Changing a helical minibinder against PTS sugar transporter subunit IIA

The starting design is a 65-residue minibinder with two helices, modelled against PTS sugar transporter subunit IIA from Bacilli. The structures here, and every gain, loss or tie between designs, are computed estimates and not measurements.

Target sequence: MFKLFKKKCEVLEIYAPITGECLEISQASDPVFKEKLMGEGFFVLPENREIWAPIDGIIEMIFPTKHALIIKSVNGVSMLIHIGSDTVELEGIPFNVKITEGEKVKKGDILVNVDFNYIKEKGKGIEVYCLFPELSQTLRVTHNNVKFVTKQTVIATIC

Starting binder sequence: MSEEEKEEKEEKLEALRKFAKKRFRDIMEYVRNNGNLDILEKRRIAMAADLLLSELYFMLREIKQ

Backbone model:
């Protein structure tokens, strides 16, 4: 007798990193992100200044200029949060980081306060990206082109 | 340091920032246009370039201070 076994898929829910309008990565104006050179993902046009952890995990890296950071989930998924476009050039000035490398975080924890007015004054893009550069699993975006998301909104799942 | 020396230092730092930005853009253009790289290889290079640029800009800020 032949039996078919199905493995249970462990779903990782990805919450919004910031309040605002959520858009598909293909809608990014910066070709680096639009062409997925930094991974599959989504972005939010921010309406607040607080960046929240979209997942439970460990802060694996905070880039020296603080424009980007990596959270690694307990299941080994690495998520890149990239704040704006070309914001590496701002040398960390608009980013008030609230966590340290190696710190354990839970979804909804405050990670960074961002001065988006400063970013705009310097002529840089303000999109807040959630990206998965090493993803081999399926990213399923469930809240696409949503005018208003908050830290309680599930944007995507990885199975 | 004299005012003239401070101005020369700032000019050198700005030249280095422009140089670093141009090299980063050159790397990203190479990656985007290279048909011999799969997407994961492209992402590894892009991530490394972004991190390197971040390290260079951090160091340049530290030198200025």
């Amino acid at each position: 007798m032949f039996k078919l076994f199905k493995k249970k898929c462990e779903v990782l829910e990805i919450y919004a990193p910031i309040t605002g309008e959520c858009l598909e990565i293909s809608q990014a104006s910066d070709p680096v992100f639009k062409e997925k050179l930094m991974g599959e993902g989504f972005f939010v046009l921010p309406e607040n200044r607080e960046i929240w952890a979209p997942i439970d995990g460990i802060i694996e890296m905070i880039f020296p200029t603080k424009h980007a950071l990596i959270i690694k989930s307990v299941n080994g998924v690495s998520m890149l949060i990239h704040i704006g476009s070309d914001t590496v050039e701002l040398e960390g000035i608009p980013f008030n980081v609230k966590i340290t490398e190696g710190e354990k975080v839970k979804k909804g924890d405050i990670l960074v306060n961002v001065d988006f007015n400063y970013i705009k004054e310097k002529g840089k893009g303000i999109e807040v990206y959630c990206l998965f550069p090493e993803l081999s699993q399926t990213l399923r975006v469930t809240h696409n082109n949503v005018k208003f998301v908050t830290k309680q909104t599930v944007i995507a799942t990885i199975c | 340091m004299s005012e003239e020396e401070k101005e020369e230092k700032e000019e050198k730092l700005e030249a280095l920032r422009k140089f670093a930005k141009k090299r980063f853009r050159d790397i990203m253009e190479y990656v985007r246009n290279n048909g011999n790289l799969d997407i994961l290889e492209k992402r590894r290079i892009a991530m490394a370039a972004d991190l390197l640029l971040s390290e260079l800009y951090f160091m340049l800020r530290e030198i200025k201070q």

The binder's second helix does most of the touching. Its K42, R43 and A46 gather around target L37, while M47, D50 and L51 cover a largely hydrophobic surface including target M38, M61 and F63. Binder S54 hydrogen-bonds to target T65, and Y57 lies against target V88, E89 and E91. From the first helix, R17, K21 and R32 form salt bridges with target E91, E89 and E35, respectively. Each step below modifies the running best and is compared with it.

The first step, K42V/M47F, ranks far lower. Binder V42 hardly reaches target L37, and binder R43 and A46 lose that leucine too. At position 47, the ring trades methionine's contacts with target M38, L80 and P133 for M61, F63 and I70. The loosened hold on L37 may be the cost, but neither replacement is tested alone.

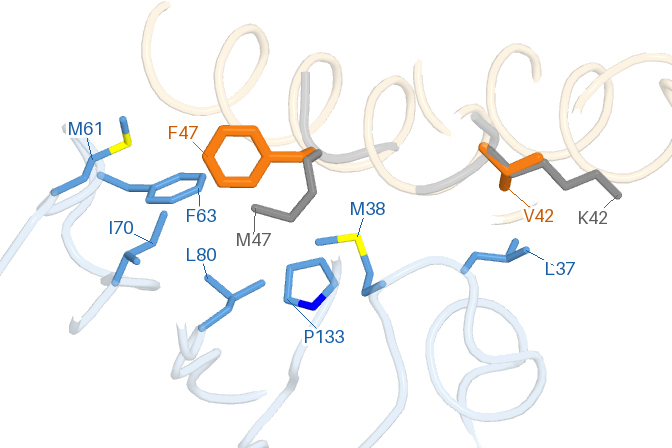
Binder M47F and K42V near target L37, M38 and F63, with old side chains gray, new ones orange and target residues blue. These views use one predicted model apiece and draw its polar contacts as dashes; the text goes by what most predictions agree on, which may be fewer bonds.

With K42I/R43V, predicted affinity is much lower, and the model cannot place the binder reliably. R43 had hydrogen-bonded to the backbone of target K36 and lain along L37, G39 and P133. Short, branched side chains probably cannot match the reach of the lysine and arginine they replace.

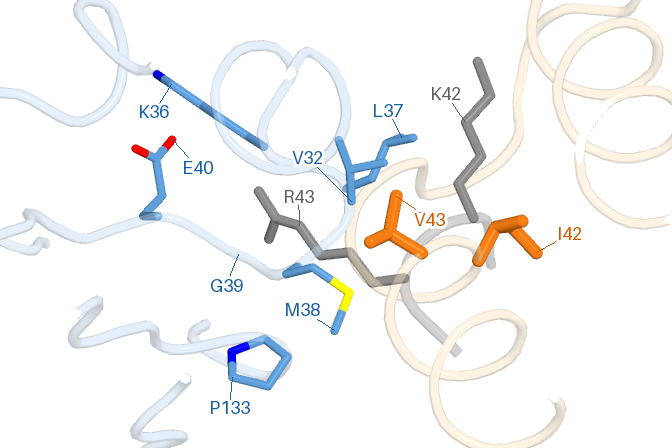
Binder R43V and K42I, laid onto the earlier pose, near target K36, L37 and P133.

K12I/D50L ranks higher and becomes the running best. Binder position 12 has no stable target contact before or after. L50 gives up aspartate's hydrogen bond to target H67, keeps M38 and F63, and adds V88. Burying a charge among greasy side chains is expensive, so leucine is the likelier source of the gain, though the pair is not separated.

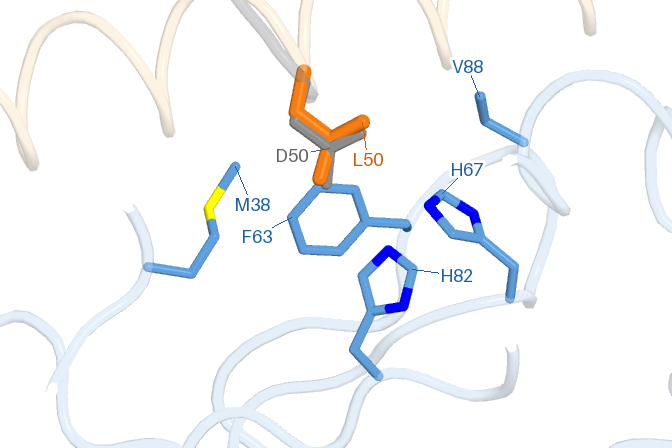
Binder D50L among target M38, F63, H67 and V88.

L51Y/S54T/R61K is predicted to diminish binding sharply. Binder Y51 and K61 keep their predecessors' target partners. T54 presses against target F63, P64, T65, H67 and V88, but lacks serine's hydrogen bonds to the T65 side chain and backbone. My inference is that even an extra methyl group spoils this snug polar fit.

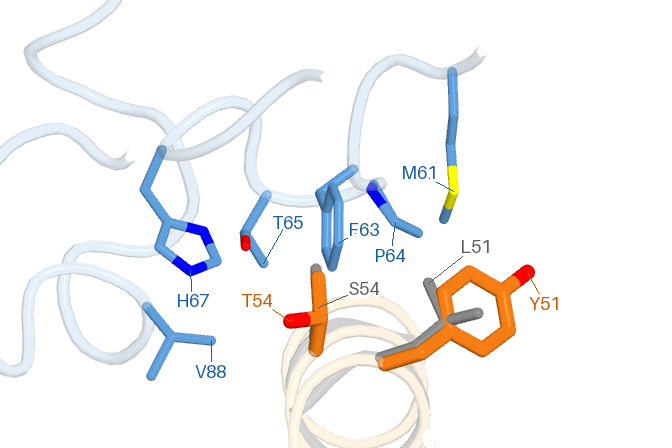
Binder S54T and L51Y near target M61, F63 and T65.

For R43Y/S54L, the ranking is far lower. The binder adopts another pose, in which neither new residue stays in contact with the target. Removing the hydrogen bonds to both target K36 and T65 plausibly unmoors the second helix.

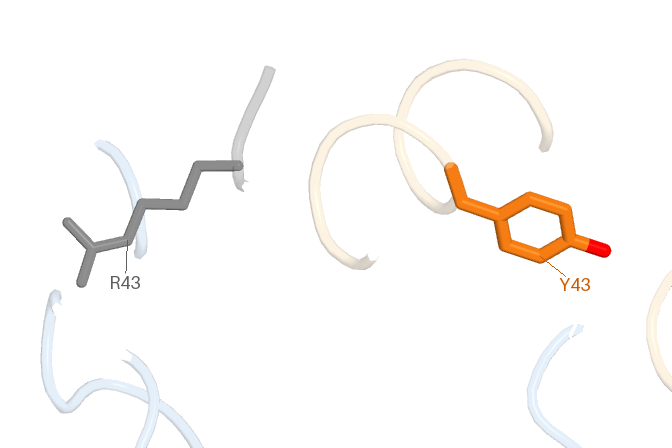
Binder R43Y, with the old binder laid onto the new pose and no target residue close enough to draw.

The step E55I/Y57D/R61Y ranks lower. Binder I55 only grazes target P64, on which glutamate had rested. D57 loses the ring's packing against target V88, E89 and E91, and although it hydrogen-bonds to the E91 backbone, it brings a negative charge near that glutamate. Y61 still touches E91 but drops arginine's hydrogen bond. Lost packing and charge repulsion are reasonable suspects.

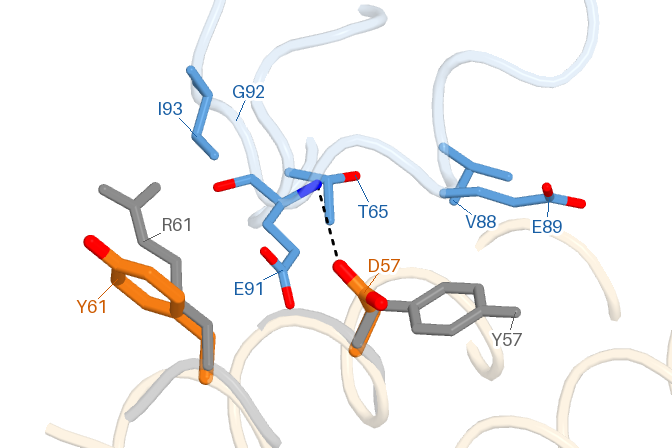
Binder Y57D and R61Y near target V88, E89 and E91.

Predicted affinity is lower with K9L/R43Y/L60A. Binder positions 9 and 60 have no lasting target contact either way. This time Y43 lies on target L37, M38, G39 and P133, but without the hydrogen bond to K36, and binder R32 and K42 slip off L37. A ring apparently covers this loop without fully standing in for arginine.

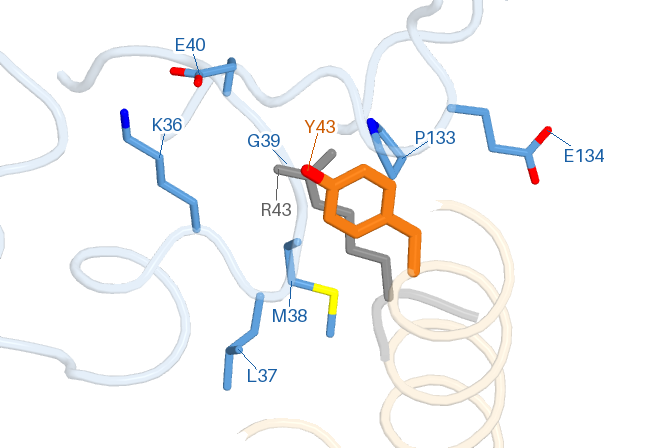
Binder R43Y beside target K36, L37, G39 and P133.

K21A/K42F/Y57H ranks much lower. Binder A21 loses the salt bridge to target E89, F42 fails to settle on L37, and H57 keeps V88 and E89 but not E91. Alanine does remove a positive charge from beside target K124, but any relief seems outweighed by losses at both ends of the interface.

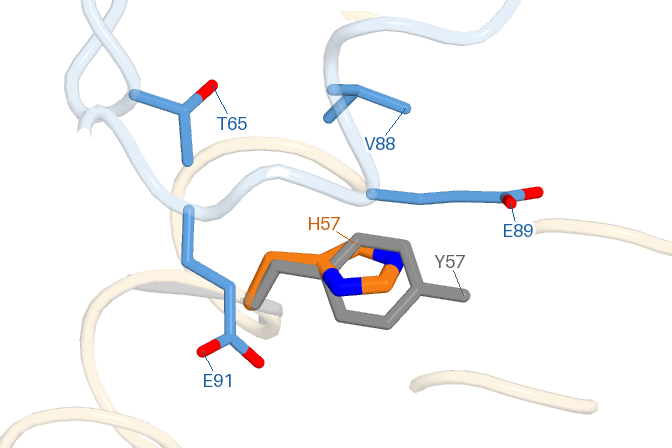
Binder Y57H near target V88, E89 and E91.

L16I/M47F/R61H is predicted to boost binding, and all three replacements are carried forward. Binder position 16 stays out of the interface. F47 moves from target L80 and P133 to F63 and I70, a good setting for an aromatic ring. H61 rests on target E91 without arginine's backbone hydrogen bond, and binder M28 gains L37. The credit cannot be assigned, but M47F is evidently acceptable here, which points suspicion for the first step toward K42V.

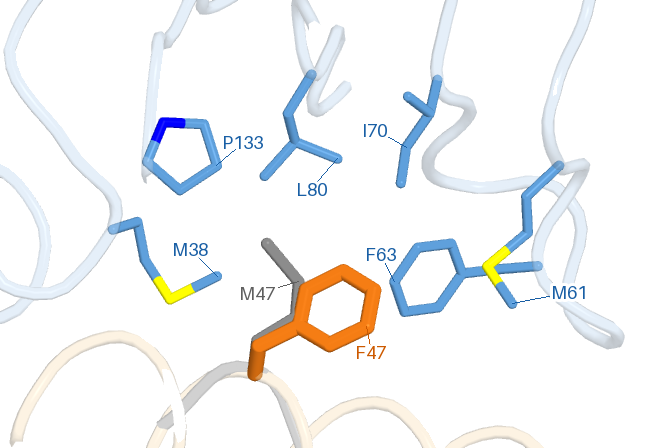
Binder M47F near target F63, I70, L80 and P133.

With E55K/L60P, the design ranks far lower. Binder K55 only brushes target P64, and position 60 loses a marginal contact with E91. Proline lacks the backbone NH a helix needs, so distortion of the second helix is a likelier explanation than these small losses.

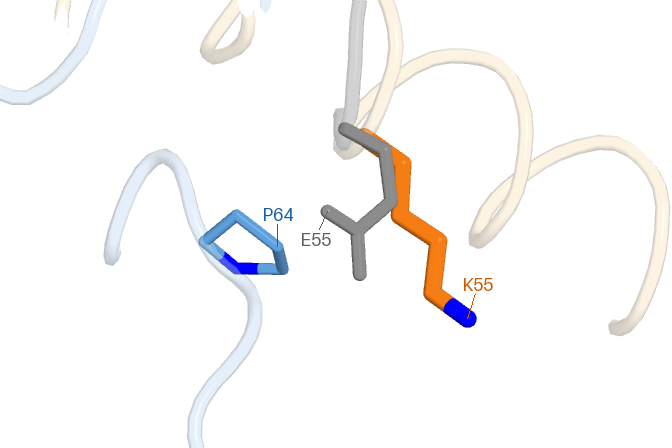
Binder E55K beside target P64.

I39L/Y57F leaves predicted affinity about the same, so the running best stays. Either residue at binder position 39 just skims target K36. F57 keeps E89 and E91 while losing V88, suggesting that the ring matters more than tyrosine's hydroxyl.

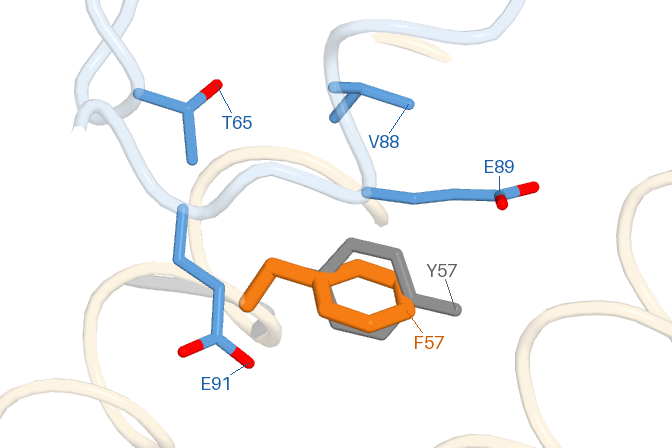
Binder Y57F near target V88, E89 and E91.

R32L/S54L is predicted to diminish binding greatly, and no dependable pose emerges. Binder R32 had lain on target P31 and L37 and paired with E35. Leucine can supply neither that salt bridge nor serine's hydrogen bonds to target T65, so two polar anchors go at once.

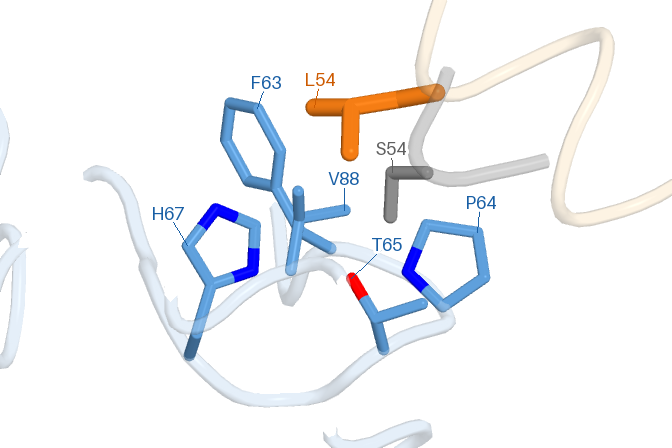
Binder S54L near target F63, T65 and H67.

The ranking for R32F/F47G/L60H is much lower, again with the binder's placement uncertain. Phenylalanine cannot pair with target E35, and glycine removes the ring that lay on F63 and I70 while probably weakening the helix. Binder position 60 had little contact to lose.

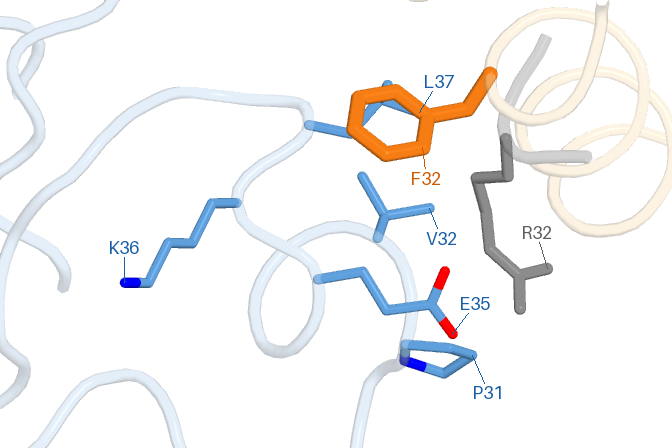
Binder R32F, laid onto the earlier pose, near target P31, E35 and L37.

R17K/L51I ranks lower. Binder K17 retains the salt bridge to target E91, and I51 still meets M61 and F63. Binder E55 loses target P64 while H61 gains a hydrogen bond to E91. These contacts do not clearly explain the drop.

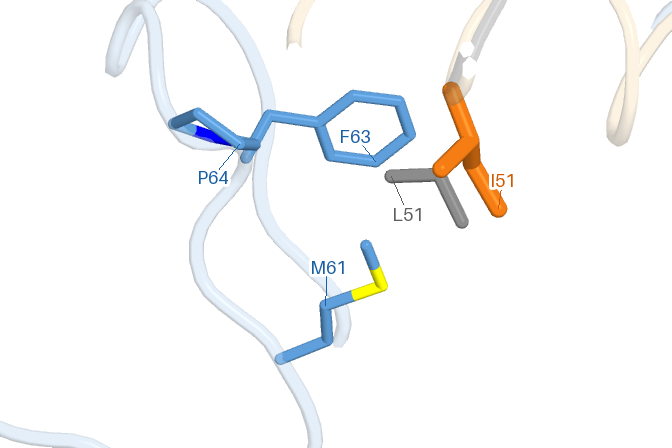
Binder L51I near target M61, F63 and P64.

Predicted affinity is far lower for R43G/F47Y/F58N, which has no trustworthy pose. Glycine erases the arginine's hold on the target loop around L37, tyrosine brings a hydroxyl to the hydrophobic site at F63 and I70, and asparagine replaces the ring on P64. Any of these could contribute.

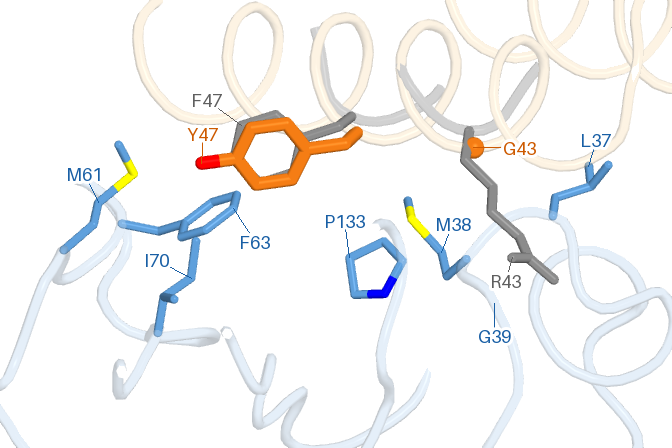
Binder F47Y and R43G near target L37, F63 and I70.

R43W/A46V/L51E ranks far lower. The binder sits differently: W43 leaves target K36 and L37 for a patch including E60, M61 and I70, V46 shifts from L37 to M38, and E51 abandons M61 and F63 for V88. The original arrangement probably accommodates the added bulk and a charge on hydrophobic surface poorly.

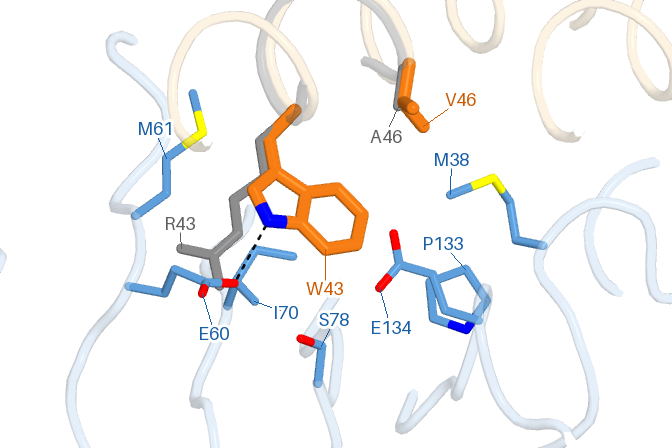
Binder R43W and A46V near target M38, E60 and I70, with the old binder laid onto the new pose.

K21I/L40G is predicted to diminish binding. Binder I21 still touches target E89 but cannot form a salt bridge, a role binder R25 picks up. G40 loses faint contacts with target P133 and L135. Since the charge pairing is replaced, glycine's poor helix propensity may be part of the cost.

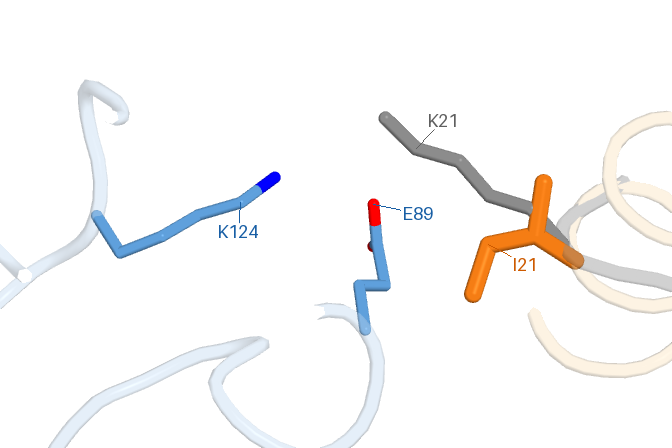
Binder K21I near target E89 and K124.

With R17Q/L40M/R43W, predicted affinity is much lower. Binder Q17 reduces the salt bridge with target E91 to a hydrogen bond. M40 and W43 both reach target E134, but position 43 loses K36 and L37, and binder M28 and A46 also let go of L37. New contacts at E134 do not appear to compensate.

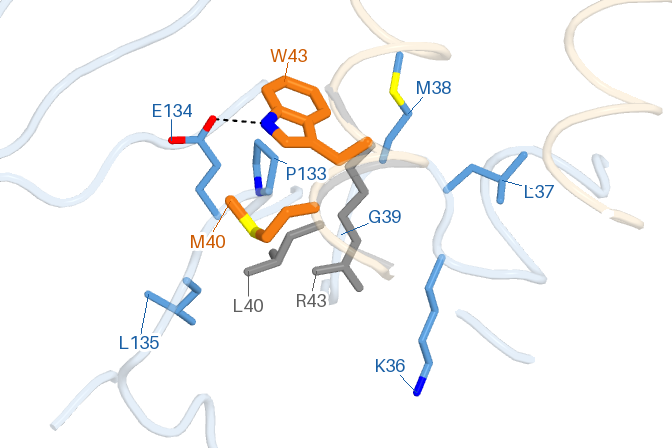
Binder R43W and L40M near target L37, P133 and E134.

L53Y/S54Y/H61R ranks much lower. Binder Y53 hardly touches target V88, where leucine had packed. Y54 reaches F63, H67 and V88 and hydrogen-bonds to H82, but forfeits the bonds to T65. R61 makes only glancing contacts, and binder R17 loses its salt bridge to E91. The larger rings may be pushing this end of the helix out of position.

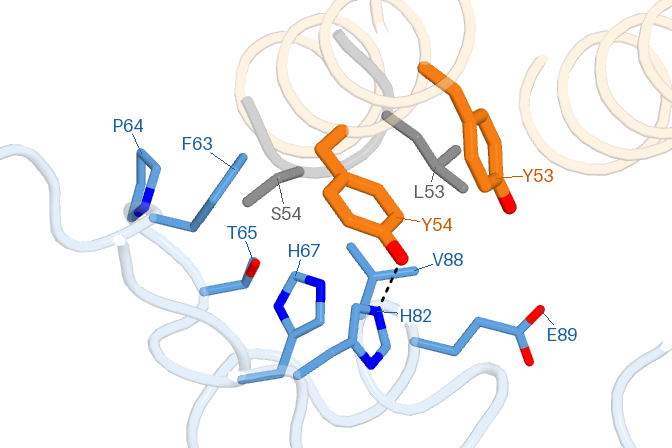
Binder S54Y and L53Y near target T65, H82 and V88.

The best design overall carries K12I/L16I/M47F/D50L/R61H. It ranks higher than the start, and its interface is confidently predicted.

Final binder sequence: MSEEEKEEKEEILEAIRKFAKKRFRDIMEYVRNNGNLDILEKRRIAFAALLLLSELYFMLHEIKQ

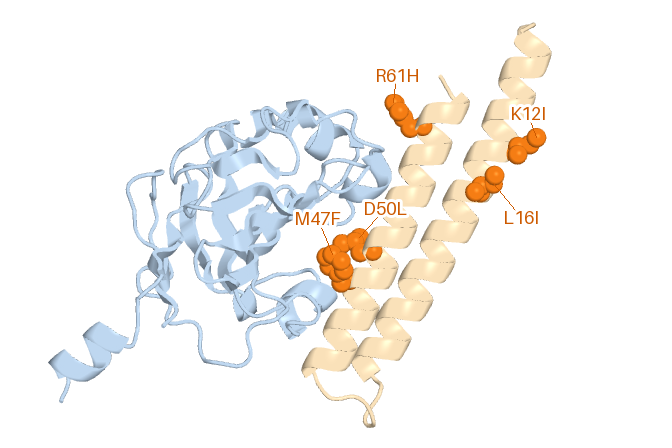
The whole final complex, with the target pale blue, the binder pale orange and side chains that differ from the start as orange spheres.

For this target, the predictions favor a hydrophobic center on the binder's second helix: F47 against target F63 and I70, L50 against F63 and V88, L51 against M61 and F63, and L53 against V88. Beside it they favor a small hydrogen-bonding serine at binder position 54, facing target T65. Every variant with a larger residue there ranks far lower, although each has other replacements too.

At one end, they favor long, basic side chains at binder positions 32, 42 and 43 around target L37, with R32 pairing with E35 and R43 bonding to the K36 backbone. At the other, they favor binder R17 and K21 opposite target E91 and E89, tyrosine or phenylalanine at position 57, and H61 resting on E91. The things to avoid, on this computed evidence, are charge in the hydrophobic center, an acid facing target E91, bulk at binder position 54, glycine or proline within the helices, and giving up the L37 loop for contacts elsewhere.